Reading a helical binder against a MarR-type domain, one swap at a time

The surface our binder covers is mostly helical, and its character changes as we move along it. One stretch is rich in leucine, the middle is more polar, a short loop offers glycine, isoleucine and serine, and a further helix presents basic side chains. It belongs to an HTH marR-type domain-containing protein from Sulfurospirillum, and the sequence shown may be only one domain of it. Domains of this type are typically found in transcription regulators that bind DNA.

Every structure here, and every gain, loss or tie, is a computer's estimate; nothing has been measured.

Target sequence: MNKELEHCVGLQIKLTHNIMSIEHNKYLKDFGISSEQGLLLKVVYEFPGCTQTQLSEALHKDKTTITRMIDTLEKKGKLYRESSSEDRRAFKIYVTKETRQKVEEISPIFEKRNEELKKIIDPQEYEITLKVLNQIKEYYRGLNR
Starting binder sequence: HRKYTREDLLRILENLDVLARAAVMNLEEAIMMLKDGDDKGDVASTYQSFLDNVEDFLALSDFFERALRQ

Here is the predicted structure of the unmutated complex.
Amino acid sequence: MNKELEHCVGLQIKLTHNIMSIEHNKYLKDFGISSEQGLLLKVVYEFPGCTQTQLSEALHKDKTTITRMIDTLEKKGKLYRESSSEDRRAFKIYVTKETRQKVEEISPIFEKRNEELKKIIDPQEYEITLKVLNQIKEYYRGLNR
Amino acid sequence: HRKYTREDLLRILENLDVLARAAVMNLEEAIMMLKDGDDKGDVASTYQSFLDNVEDFLALSDFFERALRQ
């Protein structure tokens, strides 16, 4: 039974995600956002001027959900919208200075942890892990069609 | 007749701790969102994450109780 639980890939992924999320939340807690809101802000930070459609695709969420999240985060002063000159119904979305500063505050911490992790994990095993995680994602995406 | 070592039992408890702490984090997020006036649909989604962790916790807890009595 103990070995069966250790070899259940779904449980191991969930436990790994939970451990990482608990640590990540230490740095987001005082910023007044949820973990899911934080993910949206990270995507906007990486792709300034992205549209609601692009966010919907990147986060695998419907546009209605994305629009509500954007409205909430704009009210919280975490992001803002600008009208797109190319499509009057599309908005370009940007993080605020407050959000940019927060991301820049925590990025060195996470980069240091990534470097530490790479030192204790064989590089080839690291690459295989990423490949396997992608294969698992694609398998489940196929079931959801 | 298979018995669980103390190390096996400890590992199960450590996994229960992870699930419990994640559930508390999700609940704290939902509380914050509700106080901040976030959309109820977003609050409900976060609350569902809390419920998902509680469900997994209860399943693993049941397993732990059986393992402890062996």

The binder is a 70-residue minibinder with two helices joined by a loop. In the starting model, binder helix 1 does most of the work. Its N15, V18 and L19 touch target L15, A22 touches N18, and M25 lies on S21 and N25. E29 hydrogen-bonds to S35, and M32 covers G32 and I33. Around the loop, the binder's D36, D38 and D39 face the target's basic K76 and R68. Helix 2 adds N53 on N18, D56 on K14, and F63 on M1 and L5. This is our first reference, and each trial is compared with the reference of the moment.

Trial 1 makes two swaps in helix 1, D8E near its start and D36G near its end. Computed binding stays level, so the reference is kept. D8 has only a glancing contact with target N2, and E8 has one with M1. D36 gives up its salt bridge with K76, since glycine has no side chain to make it. Perhaps that bridge adds little here, as the binder's D38 also pairs with K76.

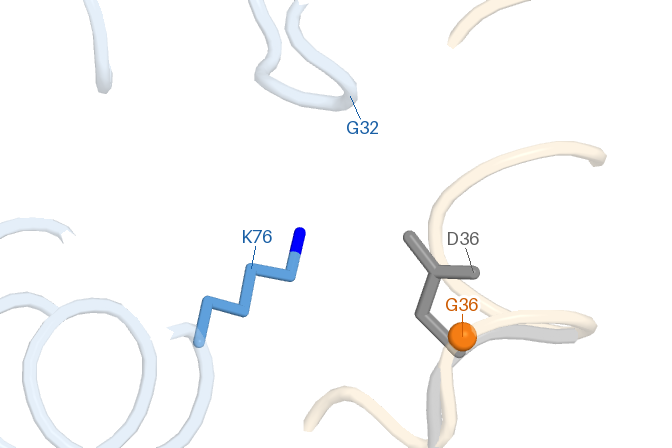
Close-up of D36G with target residues G32 and K76; the old side chain is gray, the new one orange and the target's residues blue. Each close-up shows one of several predicted models, with close polar atoms joined by dashes; the description keeps to bonds found in a majority of the models.

Trial 2 is I31R, late in helix 1. The model expects no real difference, and the reference stands. I31 has no lasting contact with the target, which probably explains why the swap matters so little. The variant's own placement is too uncertain to say where R31 goes.

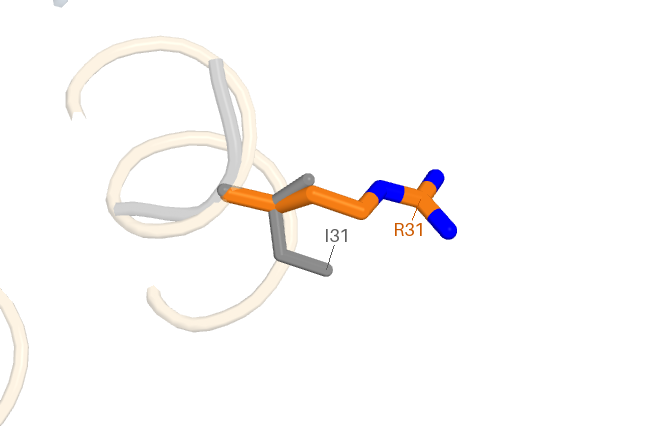
Close-up of I31R, with no target residue close enough to be drawn.

Trial 3 is Y4I, in the loop before helix 1. It is predicted neither to help nor to hurt, and we move on with the reference unchanged. Y4 only grazes target M1 and N2, so there is likely little to lose. The model does not place I4 reliably.

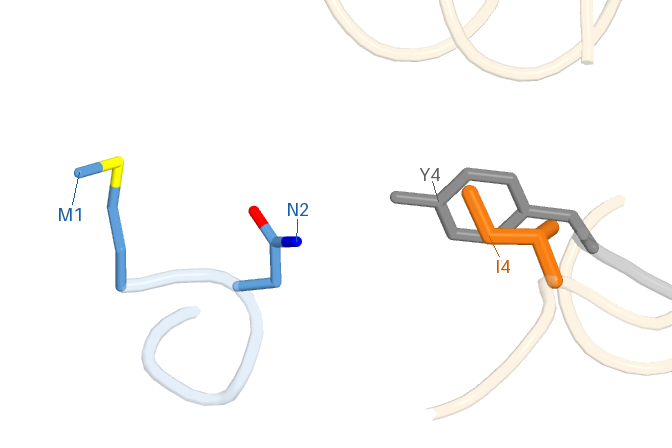
Close-up of Y4I with target residues M1 and N2.

Trial 4 is N15R, in the first half of helix 1. This one is expected to hurt binding, and it is dropped. In the reference, N15 rests against target L15. A likely reason is that arginine brings a charge to a greasy neighbor that cannot pair with it. No dependable pose shows where R15 ends up.

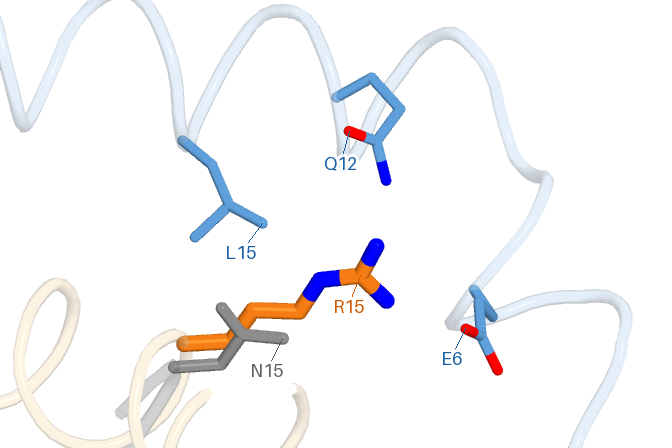
Close-up of N15R with target residues E6, Q12 and L15.

Trial 5 combines K3R in the opening loop, R21Q in helix 1 and V43I in helix 2. By the model, the trio is about as likely to bind as the reference, which stays. K3 and V43 have no steady target contact, and R21 only brushes I22. Swaps at such quiet positions can be expected to change little, though the new contacts cannot be read with confidence.

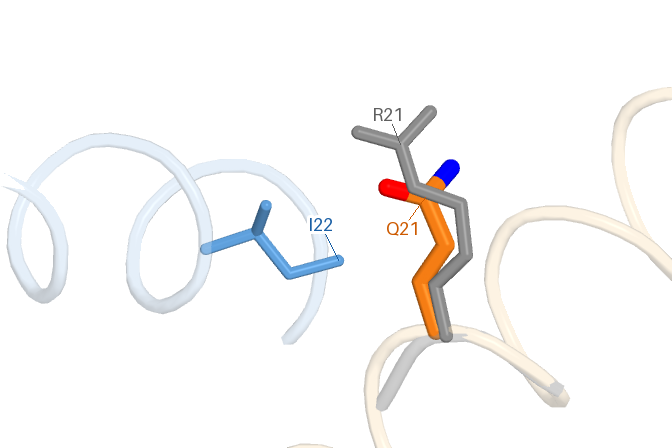
Close-up of R21Q with target residue I22.

Trial 6 pairs L19R with A22Y, both in helix 1. Computed binding goes down, and neither swap is carried forward. L19 had been packed on target L15, and A22 on N18. Putting a charge beside L15 is a plausible cause, but the bulkier tyrosine arrives at the same time, so the two cannot be separated. The variant's pose is also unclear.

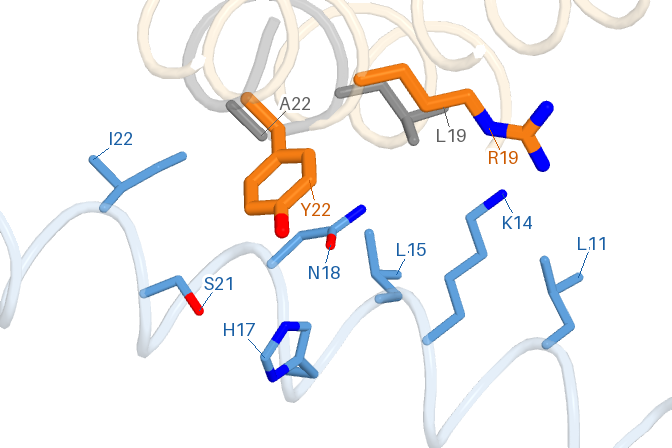
Close-up of A22Y and L19R with target residues including L11, L15, N18 and I22.

Trial 7 makes D8S and A22F in helix 1 and L60V in helix 2. The prediction is a tie, and the reference holds its place. F22 spreads over target H17, N18, S21 and I22, where A22 touched only N18. Meanwhile S8 and V60 lose the light contacts of D8 and L60, and the binder's E28 loses its salt bridge with K29. The gains and losses may simply offset each other.

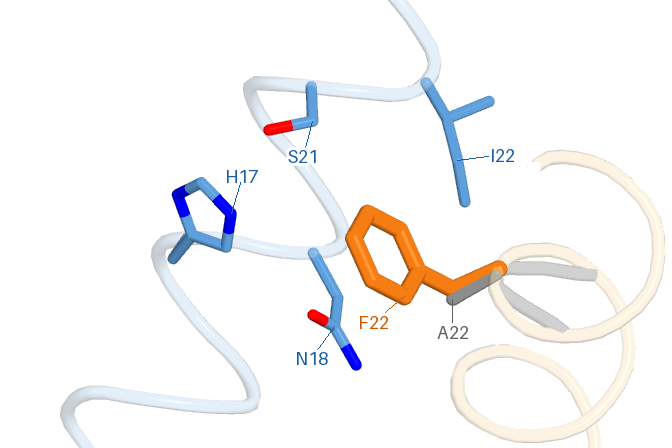
Close-up of A22F with target residues H17, N18, S21 and I22.

Trial 8 brings together L27F and M32E in helix 1 and Y47L in helix 2. The model sees no meaningful change, so nothing is adopted. That is surprising for M32, which covers target G32 and I33 in the reference. L27 and Y47 have no steady contact there. With no trustworthy pose for the variant, the contacts do not explain the tie.

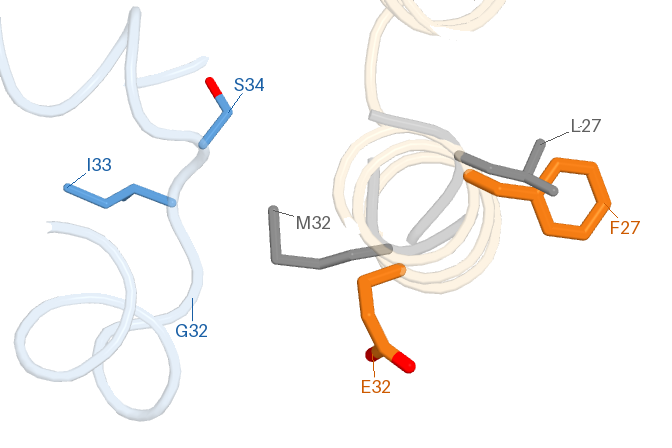
Close-up of M32E and L27F with target residues G32, I33 and S34.

Trial 9 joins E28W and M33L in helix 1 with N53I in helix 2. The set is predicted to diminish binding and is set aside. E28 had a salt bridge with target K29, M33 sat close to S34 and Q37, and N53 hydrogen-bonded to N18. Isoleucine's side chain cannot hydrogen-bond, which may be part of the cost, but the trial does not isolate any one swap.

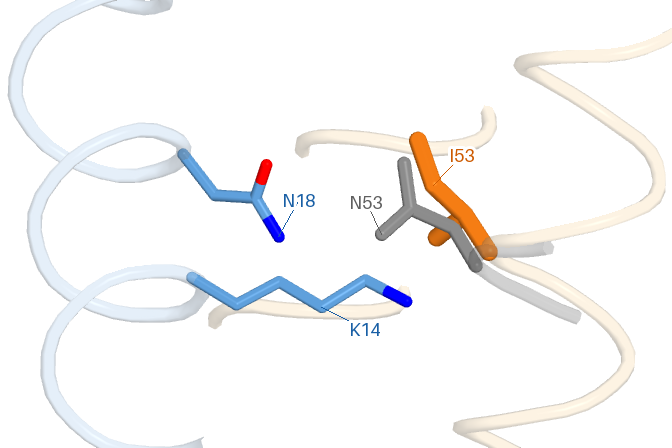
Close-up of N53I with target residues K14 and N18.

Trial 10 is E28D in helix 1 with D56L in helix 2. Binding is computed to be much as before, and the reference remains. D28 no longer reaches target K29. L56 loses the salt bridge with K14 but still lies against it, and F63 lets go of M1. The contact that L56 keeps with the carbon chain of K14 may soften the loss of charge pairing.

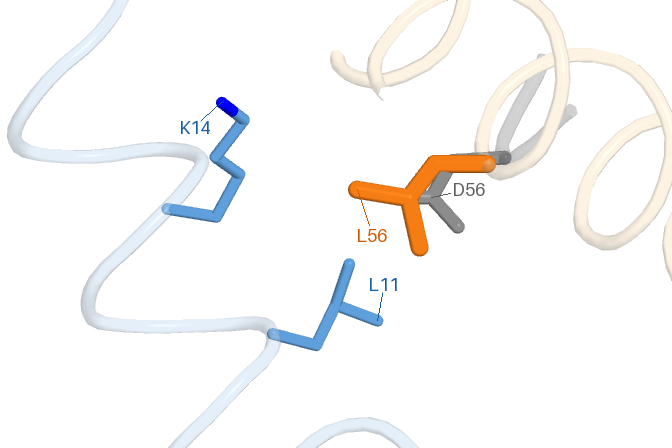
Close-up of D56L with target residues L11 and K14.

Trial 11 takes R21H and M33F in helix 1 and D39K in the loop. By the model this variant is less likely to bind, and the reference is retained. D39 had a salt bridge with target R68. Lysine would put like charge against like, a reasonable suspect, though R21H and M33F may contribute and the new pose is not reliable.

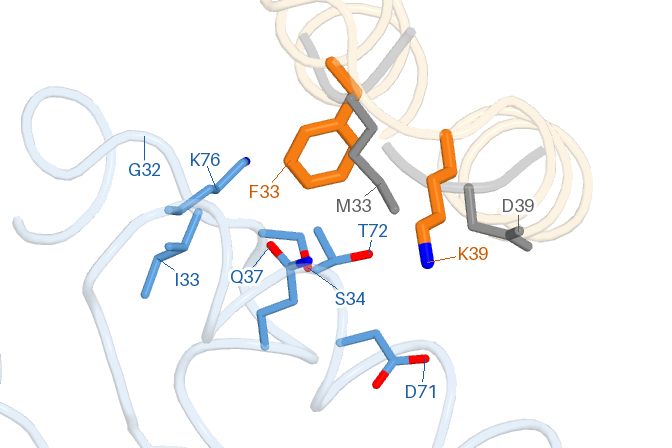
Close-up of M33F and D39K with target residues including S34, Q37, T72 and K76.

Trial 12 swaps V18M in helix 1 with D38E and D39M in the loop. It is expected to hurt, and none of it is kept. V18 had nestled among target L15, N18 and I19, D38 had held Q37 and K76, and D39 had paired with R68. Methionine carries no charge to pair with R68, which could account for some of the drop. The shares of the other two swaps are unknown.

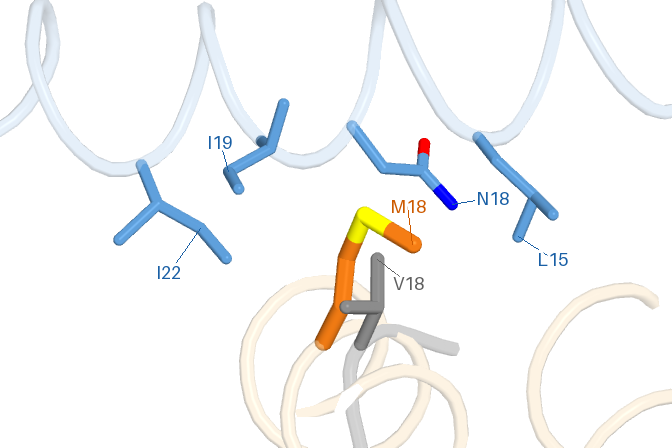
Close-up of V18M with target residues L15, N18, I19 and I22.

Trial 13 puts A22E and M33L in helix 1 alongside D38G in the loop. Predicted binding falls, so the reference stays put. D38 touched target Q37, T72 and K76, and glycine has no side chain to replace any of that. This is a likely contributor, but A22E also sets a charge near N18, and the trial cannot divide the blame.

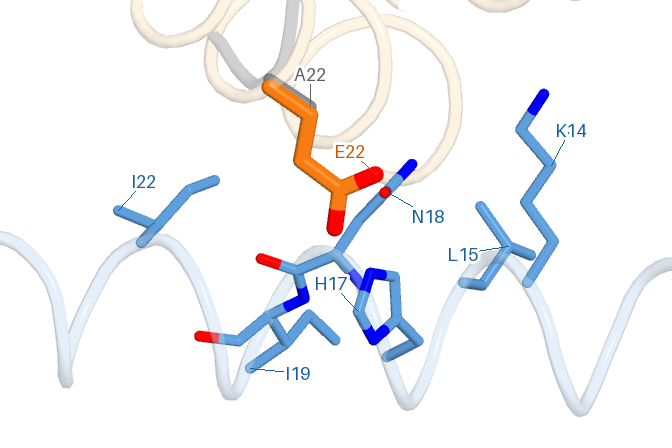
Close-up of A22E, the variant laid onto the earlier design's pose, with target residues including L15, N18, I19 and I22.

Trial 14 is E29L, in the second half of helix 1. Alone, it is predicted to weaken binding, and it is not taken up. E29 lies against target S34 and hydrogen-bonds to S35, to both its side chain and its backbone. Leucine's side chain cannot make hydrogen bonds, which probably explains the loss.

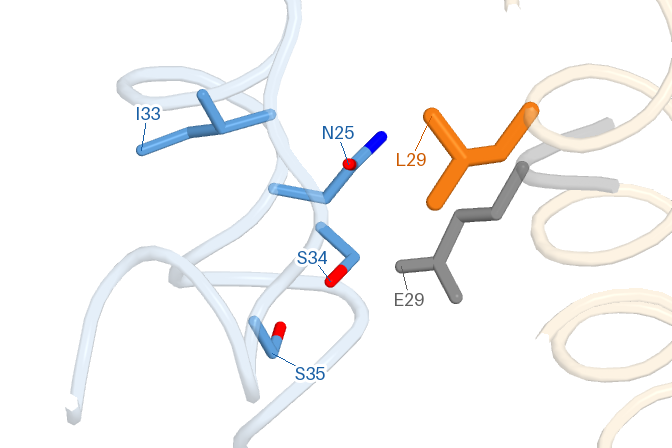
Close-up of E29L with target residues N25, I33, S34 and S35.

Trial 15 is M25S, in the middle of helix 1. Computed binding drops, and M25 is retained. Its long side chain covers target S21 and N25. Serine is much shorter, so it probably leaves part of that surface uncovered, although the model gives no firm view of the result.

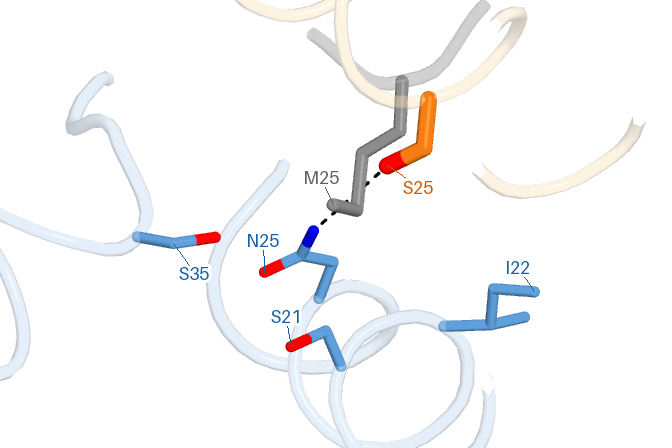
Close-up of M25S with target residues S21, I22, N25 and S35.

Trial 16 is N15Y, at the helix 1 position where arginine was tried earlier. The swap is predicted to boost binding, and the design carrying it becomes the new reference. Y15 packs on target L5 and L15 and hydrogen-bonds to Q12, where N15 touched only L15. A large aromatic ring with a polar hydroxyl seems to suit this mixed spot. Elsewhere L60 gains L5, while E28 loses its salt bridge with K29 and D56 its packing on K14.

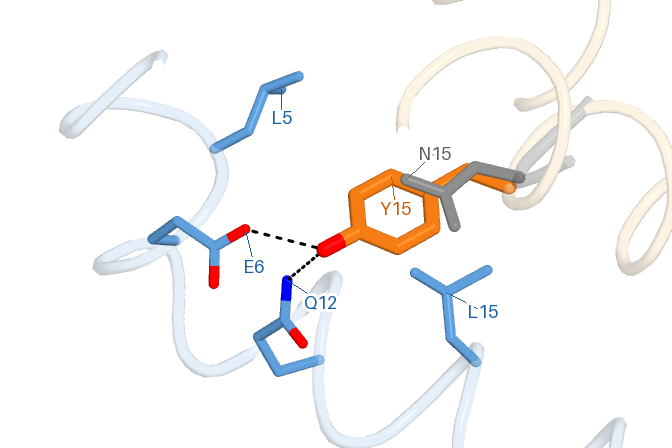
Close-up of N15Y with target residues L5, E6, Q12 and L15.

Trial 17 adds R11Q and L19F, both in helix 1. By the model, this design is more likely to bind, and it takes over as the reference. F19 spreads across target L11, K14 and L15, where L19 met only L15. Q11 gives up the salt bridge of R11 with E6 and merely skims M1 and N2. F63 gains E4, while N53 loses a hydrogen bond to K14. The broader aromatic surface of F19 is the likelier source of the gain, but the pair was tested together.

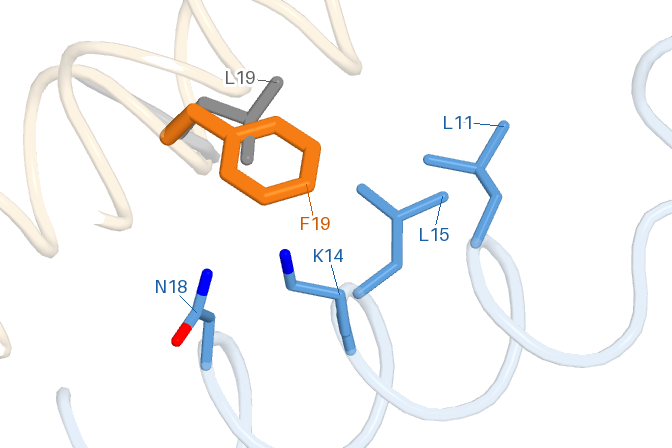
Close-up of L19F with target residues L11, K14, L15 and N18.

Trial 18 makes A20R in helix 1 with D42E and S49K in helix 2. Predicted binding goes up again, and all three swaps enter the reference. K49 forms a salt bridge with target E36, where S49 had no steady contact, and this new pairing of opposite charges may help. E42 trades the salt bridge of D42 with R68 for hydrogen bonds to Q37, T72 and the backbone of M69. R20 finds no lasting contact. M33 gains S34, and F63 loses E4. Which swap matters most is not known.

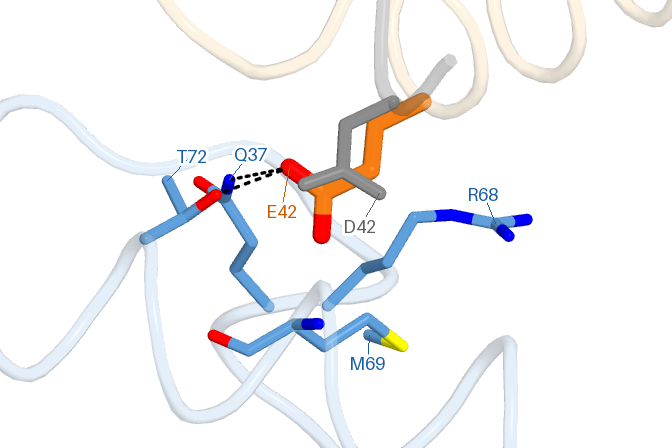
Close-up of D42E with target residues Q37, R68, M69 and T72.

Trial 19 is F63I, toward the end of helix 2. The computed result is level with the reference, so F63 stays. F63 packs on target M1 and L5, while I63 only just meets L5. Since the smaller side chain costs nothing visible, this contact probably adds little to the prediction.

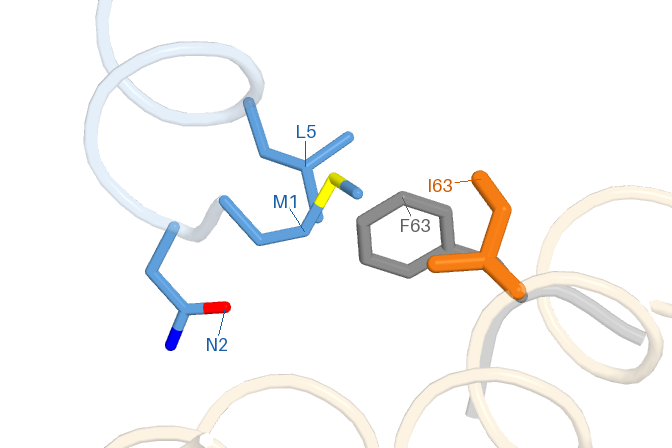
Close-up of F63I with target residues M1, N2 and L5.

The best design overall is therefore the one from trial 18, carrying R11Q, N15Y, L19F, A20R, D42E and S49K. Its predicted binding is far better than that of the starting design, and its modelled interface is a confident one.

Final binder sequence: HRKYTREDLLQILEYLDVFRRAAVMNLEEAIMMLKDGDDKGEVASTYQKFLDNVEDFLALSDFFERALRQ

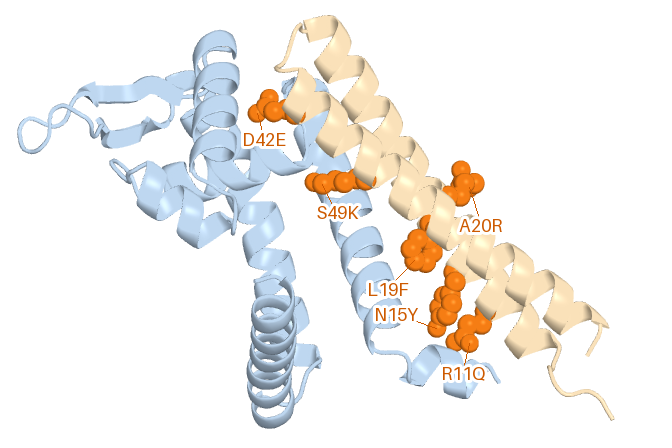
The whole final complex, with the target pale blue, the binder pale orange, and the side chains that differ from the start shown as orange spheres.

So what does this target want from a binder? The predictions favor broad, greasy contact along its leucine-rich stretch. Position 15 gives the clearest lesson, because both swaps there were tested alone: tyrosine, which packs on L5, L11 and L15 and hydrogen-bonds to Q12 in the final model, is favored, and arginine is not. Phenylalanine at 19 fits the same picture, and arginine there came with a loss, but both were tested with partners.

Further along helix 1, the predictions favor keeping methionine at 25, where serine looks too small, and glutamate at 29, where leucine cannot replace the hydrogen bonds to S35. Both rest on single swaps.

Around the loop, acids at 38 and 39 suit the basic K76 and R68. Every trial that changed them lost ground, though always with other swaps present. In helix 2, glutamate at 42 and lysine at 49 arrive in a winning set, with K49 matched to the target's acidic E36, but their separate worth is untested.

Not every contact counts equally. Changes at 4, 31 and 63 alone made no predicted difference, and losing the salt bridges of D36 or E28 did not by itself guarantee a loss. What to avoid, then, is a positive charge against the leucines, a short side chain at 25, a greasy one at 29 and, more tentatively, the loss of the acids facing R68 and K76.